Side-chain swaps in a minibinder against bacterial L-rhamnose mutarotase

Target, L-rhamnose mutarotase: MDSLRSGTRRGWALISLRKRPGRTCLRAMKTFSNKNNYERTTIMIRRAFTMRLKPGALAEYTRNHNEIWPELVEEIERSGIATITTFEQDPVLFLFSEITDEAAWDRLWHSEIHDRWAEVMGPFMEFREDGLVDFGELREIFRCETRAGEKG

Starting binder: DEEEEEDLEELLEEVEEVVEEAEALGDEEALEIAEELREDVEEYLEEGLASQHSIRQLRETIRETKAEYGGVWTKEAAKQARIAVRRKLSRRYI

A model of the two together, with the target as the first chain:
Amino acid sequence: MDSLRSGTRRGWALISLRKRPGRTCLRAMKTFSNKNNYERTTIMIRRAFTMRLKPGALAEYTRNHNEIWPELVEEIERSGIATITTFEQDPVLFLFSEITDEAAWDRLWHSEIHDRWAEVMGPFMEFREDGLVDFGELREIFRCETRAGEKG
Amino acid sequence: DEEEEEDLEELLEEVEEVVEEAEALGDEEALEIAEELREDVEEYLEEGLASQHSIRQLRETIRETKAEYGGVWTKEAAKQARIAVRRKLSRRYI
Repeated sequence: MDSLRSGTRRGWALISLRKRPGRTCLRAMKTFSNKNNYERTTIMIRRAFTMRLKPGALAEYTRNHNEIWPELVEEIERSGIATITTFEQDPVLFLFSEITDEAAWDRLWHSEIHDRWAEVMGPFMEFREDGLVDFGELREIFRCETRAGEKG
Repeated sequence: DEEEEEDLEELLEEVEEVVEEAEALGDEEALEIAEELREDVEEYLEEGLASQHSIRQLRETIRETKAEYGGVWTKEAAKQARIAVRRKLSRRYI
């Protein structure tokens, strides 16, 4: 019996959010190991994904981001997205972000300012034949933090 | 607030018009596509995060598609409307 069909739309969103790795080691480090535990309980979540550009769109894509709207930056911050770094291997873009919670990107993507931004950027993006944008979630499989980034 | 509610009501009416007109033509395939379009829109609206701008964009997309296809919700018109709507709803890029 296919009684599970009624939950598929909700299950998709829950599955996507709940399968993100990388949020797991925090509590084991709280006692006896370090000096100020409450500072270490604040964890940024990492989320990364791919996008694909239409042929020839890289220059305009890059220019638009160099001229990113201040209002969009404010909404990125308000959504809980602390950093966005995008790398290109034309036509594929690899975006890495640090976010405050798993809903941060959904808040941005559903915001009015992002709707307007998407009108500008959509012509540069590759869409699949079913209408959905070419988007791929990237799963974090390794993270190493060292003291090499500390200068003081 | 009152303008946002009005825009939402009009979107739902326009989506229902797609379904009703496809049904009136007797094309079962067009009706199925129109019902899928309605589901896509309703699912988006149920998330509770739709902006007034996005709602207006969806209305324009549906209206422009109908006009482009002769003002009748044939199978091809419904198919193209669903694709165009899905492109507007698929906003996971920046």

All structures were modeled, and every effect on binding was predicted rather than measured.

1. Two swaps were made in the starting binder, which served as the template: L to M at position 49 and I to Q at position 94. The predicted outcome was a decline in binding. M49 still lay against target H110 and also reached R107. At the binder's C-terminus, Q94 kept the backbone hydrogen bonds to target Y61 and H65 but lost the isoleucine's packing against I76 and W105. A polar amide may have suited that hydrophobic pocket poorly, although neither swap was tested alone.

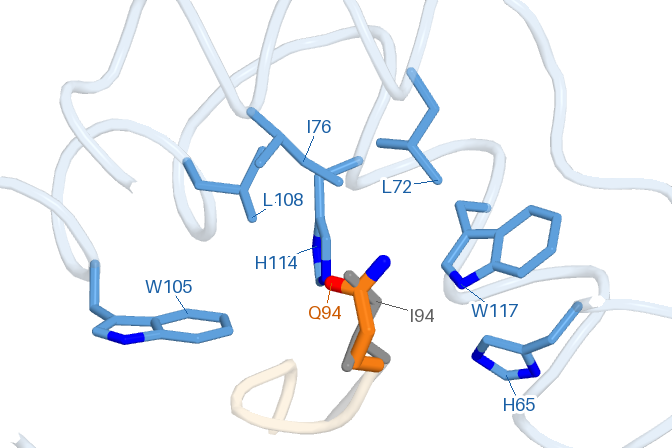
The I to Q swap at position 94, with the old side chain gray, the new one orange, and target residues including H65, I76 and W105 blue. In every panel, a dashed line is a polar contact in that particular model; the discussion ignores those that don't recur across predictions.

2. The expected effect of S to D at position 54 and R to K at position 86 was weaker binding. In helix 3, D54 placed a negative charge beside target D115, which the serine had only grazed. In helix 4, K86 stayed against target D130, G131 and L132 but lacked the arginine's salt bridge and hydrogen bond to D130. The binder also shifted, breaking the hydrogen bond from its S51 to target D115. Repulsion, the missing guanidinium group or both could have been responsible.

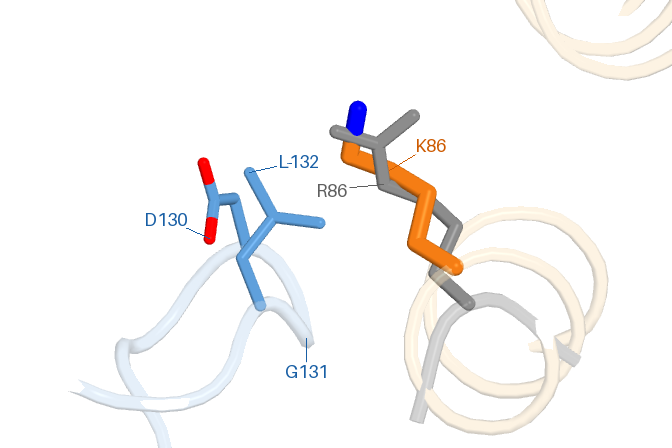
The R to K swap at position 86, with target D130, G131 and L132.

3. With Q to M at position 57 and R to K at position 87, predicted binding held, and the template was unchanged. M57 touched target E119 without the glutamine's hydrogen bond. K87 still rested on target F127 and G131, losing a backbone hydrogen bond to G131 but avoiding the arginine's close approach to the like-charged K54. These changes may have been minor or may have canceled out.

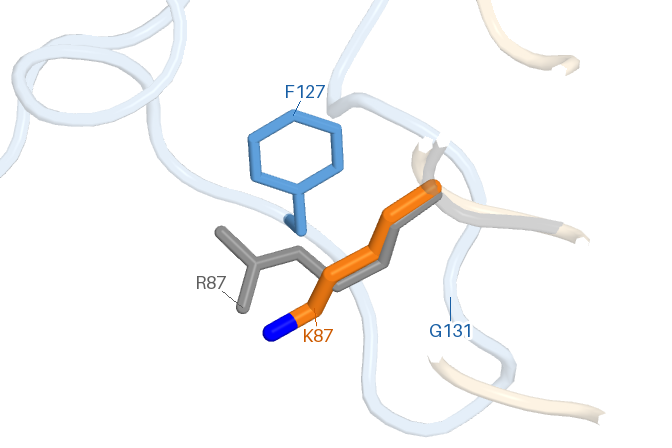
The R to K swap at position 87, with target F127 and G131.

4. This mutant combined R to G at position 86, Y to R at position 93 and I to T at position 94. The computed outcome was a steep decline in binding. The mutant could not be placed reliably on the target, so only the old contacts offered clues. Binder Y93 had occupied a largely nonpolar pocket lined by target M51, A118, M121, G122, M125, F127 and V133, an unlikely home for a charge. The swaps also removed the arginine that paired with target D130 and made the terminal side chain smaller and more polar.

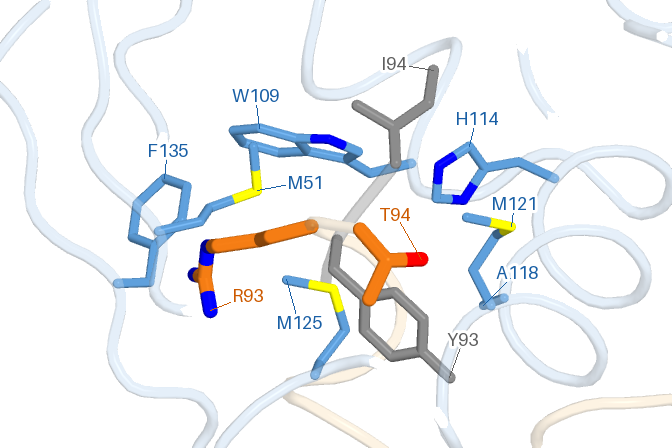
The swaps I to T at position 94 and Y to R at position 93, with target residues including M51, W109, M121 and M125.

5. The predicted effect of Y to W at position 44, Y to W at position 93 and I to Q at position 94 was much weaker binding. No dependable model of the complex emerged. Binder Y44 had only brushed target H110, whereas Y93 and I94 had occupied pockets. Tryptophan may have been too bulky at 93, but its effect could not be separated from the others, including a glutamine already seen in a disfavored mutant.

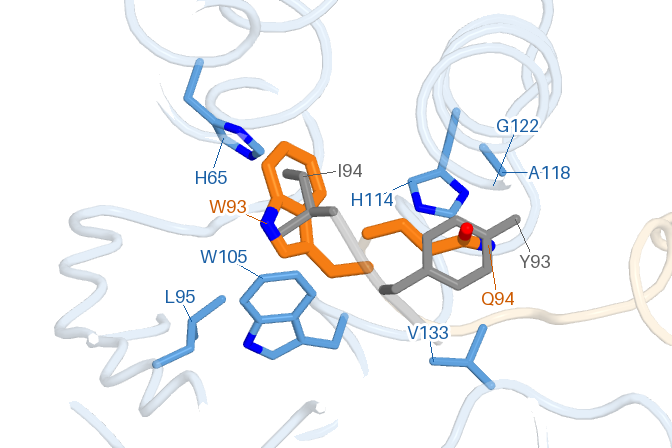
The swaps Y to W at position 93 and I to Q at position 94, with target residues including H65, W105, A118 and V133.

6. The binder's tail received R to P at position 92 and I to F at position 94. Predicted binding was essentially unchanged, and neither swap was kept. P92 preserved contact with target W109 and F135, added V133 and removed a positive charge near R47. F94 reached beyond target I76 and W105 to I68, L72, I84 and L95, but its backbone lost the hydrogen bond to Y61. The pocket apparently had room for a larger hydrophobic group, though the pair brought no net gain.

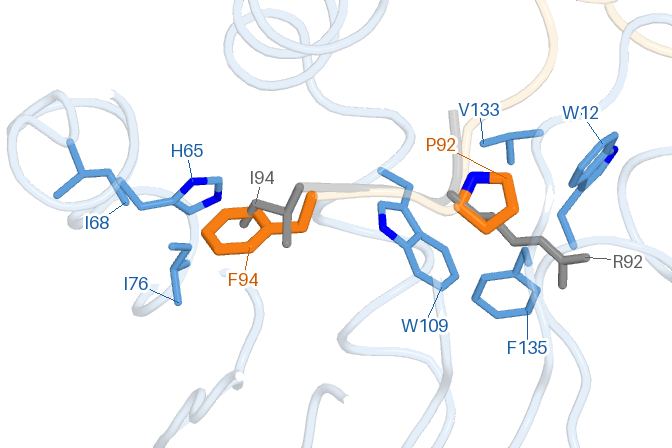
The swaps I to F at position 94 and R to P at position 92, with target residues including H65, I76, W109 and F135.

7. With E to Q at position 43 and S to G at position 54, modeled binding stayed about level, and the template stood. Q43 gave up the glutamate's salt bridge to target R9, and G54 lost a glancing contact with target D115. The salt bridge therefore seemed dispensable.

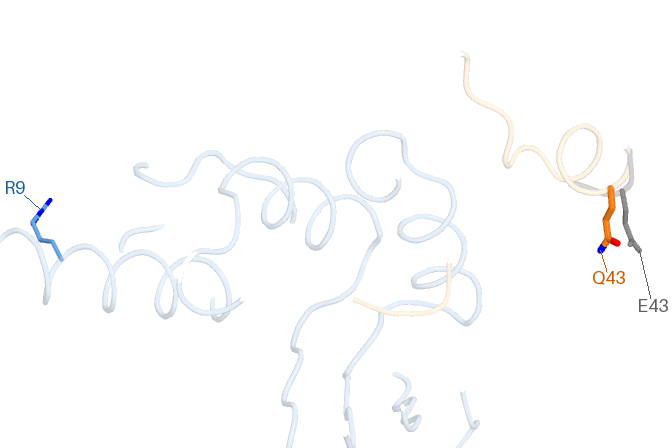
The E to Q swap at position 43, with target R9.

8. The expected effect of Q to K at position 57 and R to H at position 92 was neither stronger nor weaker binding, so both were set aside. K57 only skimmed target E119, despite their opposite charges, where the glutamine had made a hydrogen bond. H92 remained against target W109 and F135 without the like-charge encounter at R47. Any relief of repulsion was apparently small or offset.

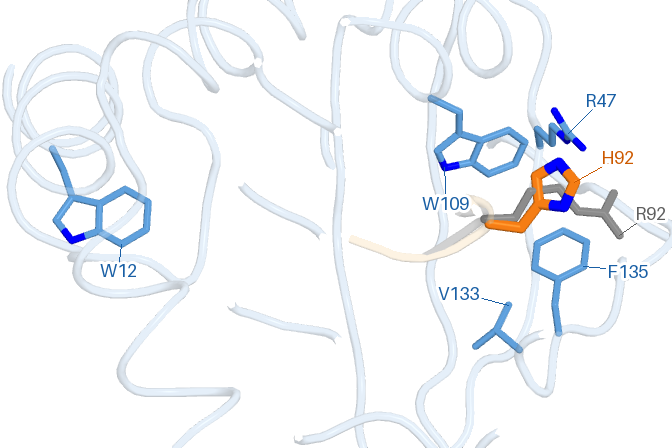
The R to H swap at position 92, with target residues including R47, W109 and F135.

9. The swaps were E to R at position 43 and S to H at position 54. The predicted outcome was no real change in binding, and the template was retained. R43 made no lasting contact in place of the salt bridge to target R9, again suggesting that this bridge mattered little. H54 lay more fully against target D115 than the serine had, while binder I94 lost touch with target I76.

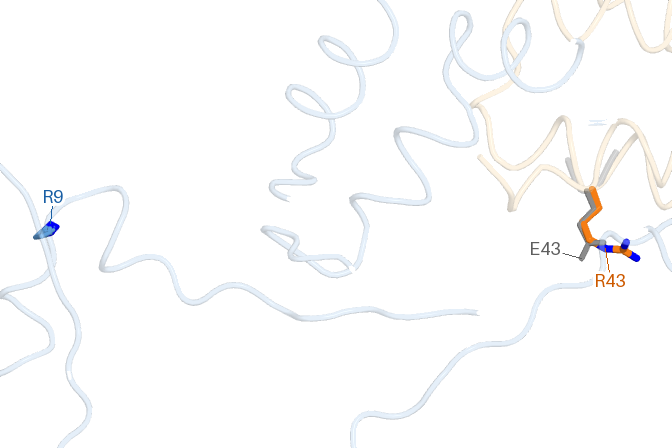
The E to R swap at position 43, with target R9.

10. With E to V at position 39, I to S at position 83 and Y to L at position 93, predicted binding worsened sharply. The mutant's position on the target was uncertain. Binder E39 had made no consistent contact, and I83 had lightly touched target E129 and G131. Leucine, though hydrophobic, may have underfilled the tyrosine's pocket, but the other swaps could also have unsettled their helices.

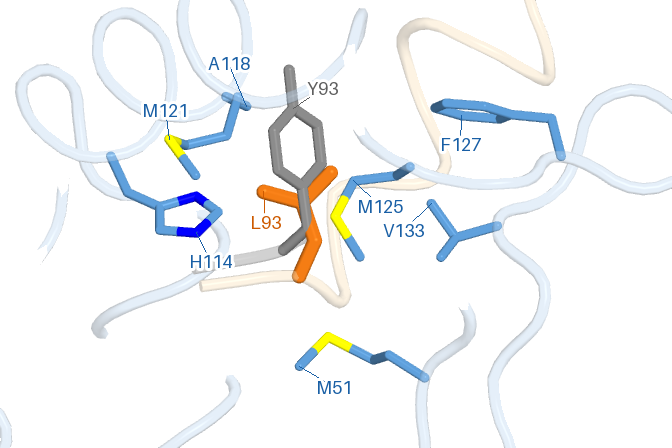
The Y to L swap at position 93, with target residues including M51, M121, M125 and F127.

11. The computed effect of E to Y at position 43 and R to W at position 87 was weaker binding. Y43 exchanged the salt bridge to target R9 for contact with R18. W87 kept target F127 and reached G122, but lost both packing and the backbone hydrogen bond at G131. The binder shifted, bringing its L12 against target W12 and drawing its H53 off target R116. The bulky indole may have displaced helix 4, though it was not tested alone.

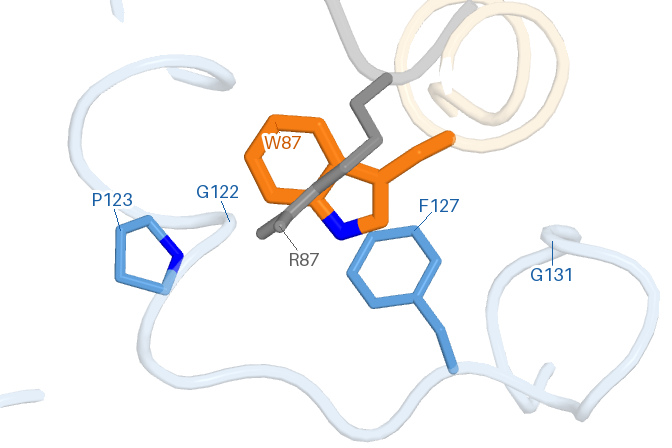
The R to W swap at position 87, with target G122, P123, F127 and G131.

12. This mutant carried E to Q at position 47, H to Y at position 53 and S to A at position 54. The predicted outcome was improved binding, and it became the template. Y53 lay across target E112, D115 and R116 as the histidine had, but without the hydrogen bond to E119. Q47 lost the glutamate's hydrogen bond to target H110, and A54, like the serine, scarcely met target D115. The contacts did not explain the gain.

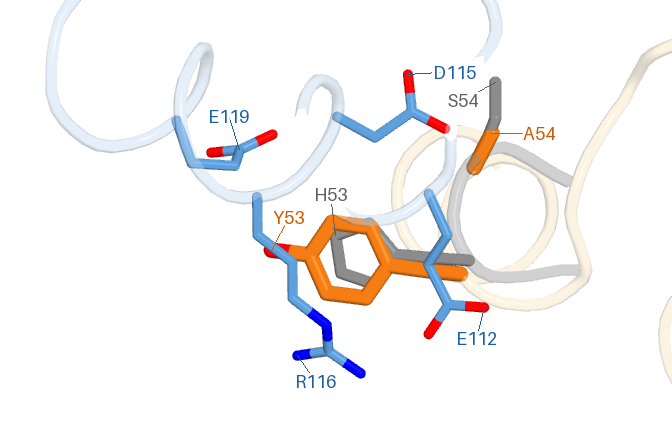
The swaps H to Y at position 53 and S to A at position 54, with target E112, D115, R116 and E119.

13. With Q to K at position 57 and R to Y at position 92, computed binding improved, and both swaps entered the template. K57 settled against target E119, which the glutamine had only grazed in the preceding template. Y92 kept target W109 and F135, added W12 and removed the charge near R47, while binder I94 regained target I76. A neutral ring plausibly suited these aromatic neighbors. The same lysine had brought no gain alongside H92, hinting at a role for the tyrosine, but the templates differed.

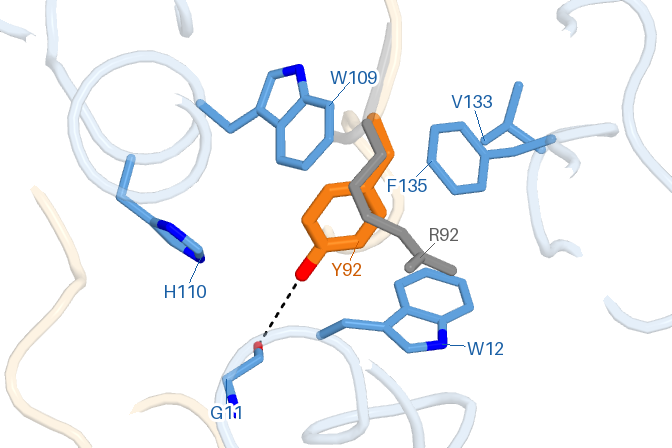
The R to Y swap at position 92, with target residues including W12, W109 and F135.

14. The predicted effect of Q to E at position 47 and Y to H at position 53, both reversions, was weaker binding, and the template stood. Hydrogen bonds to target H110 and E119 returned, but the tyrosine's packing against E119 disappeared, as did a salt bridge that binder K88 had by then formed with that residue. Because A54 remained, the result supported Q47 and Y53 as a pair, without distinguishing between them.

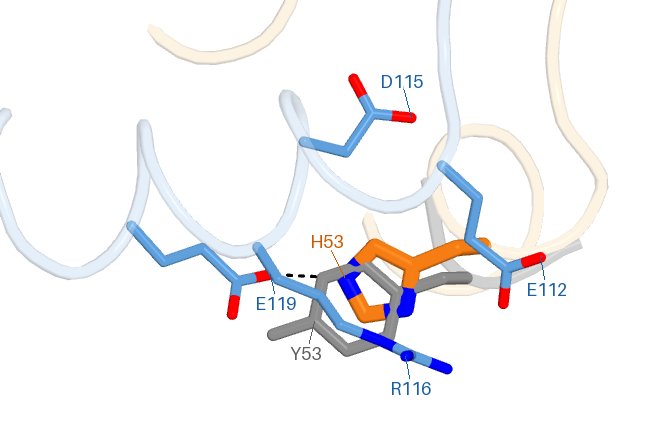
The Y to H swap at position 53, with target E112, D115, R116 and E119.

15. The template received L to E at position 49 and L to I at position 89. The predicted outcome was an improvement in binding, and both swaps were kept. E49 lost the leucine's contact with target H110, which now formed a hydrogen bond with binder Q47. Neither side chain at position 89 consistently touched the target. Removing L49 may have given Q47 better access, but the contacts offered no firm explanation.

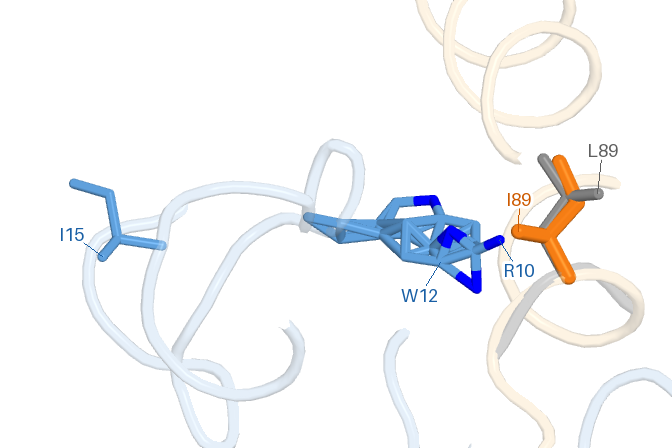
The L to I swap at position 89, with target R10, W12 and I15.

Mutant 15 was the best design overall, with a confidently modeled interface and far better predicted binding than the start. It carried Q47, E49, Y53, A54, K57, I89 and Y92.

Final binder: DEEEEEDLEELLEEVEEVVEEAEALGDEEALEIAEELREDVEEYLEQGEASQYAIRKLRETIRETKAEYGGVWTKEAAKQARIAVRRKISRYYI

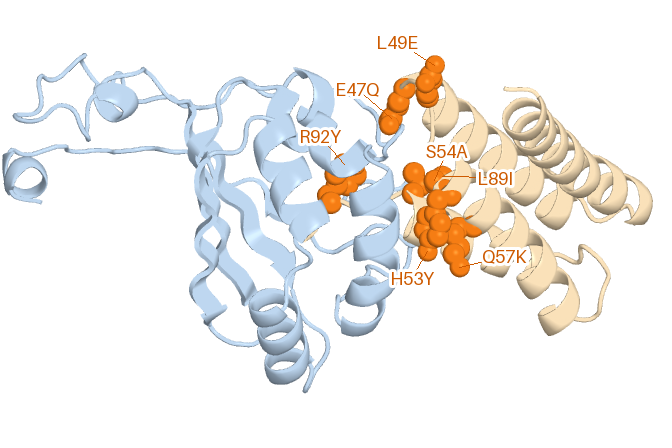
The final complex, with the target pale blue, the binder pale orange, and side chains that differ from the start as orange spheres.

The predictions favored a hydrophobic binder tail: tyrosine at 92 against target W109 and F135, tyrosine at 93 in the methionine-rich pocket, and isoleucine or possibly phenylalanine at 94 beside target I76 and W105. Polar contacts framed it, with binder R86, K88 and R91 pairing with target D130, E119 and D115, respectively, and binder R87 and S90 hydrogen-bonding to the target backbone at G131 and V133. Along the target helix from H110 to E119, the preferred binder combined hydrogen-bonding Q47 and S51, aromatic Y53, small A54 and long, basic K57. Position 43 tolerated different charges.

The disfavored mutants replaced Y93, made position 94 polar, shortened R86, put tryptophan at 87 or set an acid at 54 beside target D115. Each of these swaps came with others, so the individual cautions remained inferences, but every mutant lacking Y93 was predicted to bind far worse.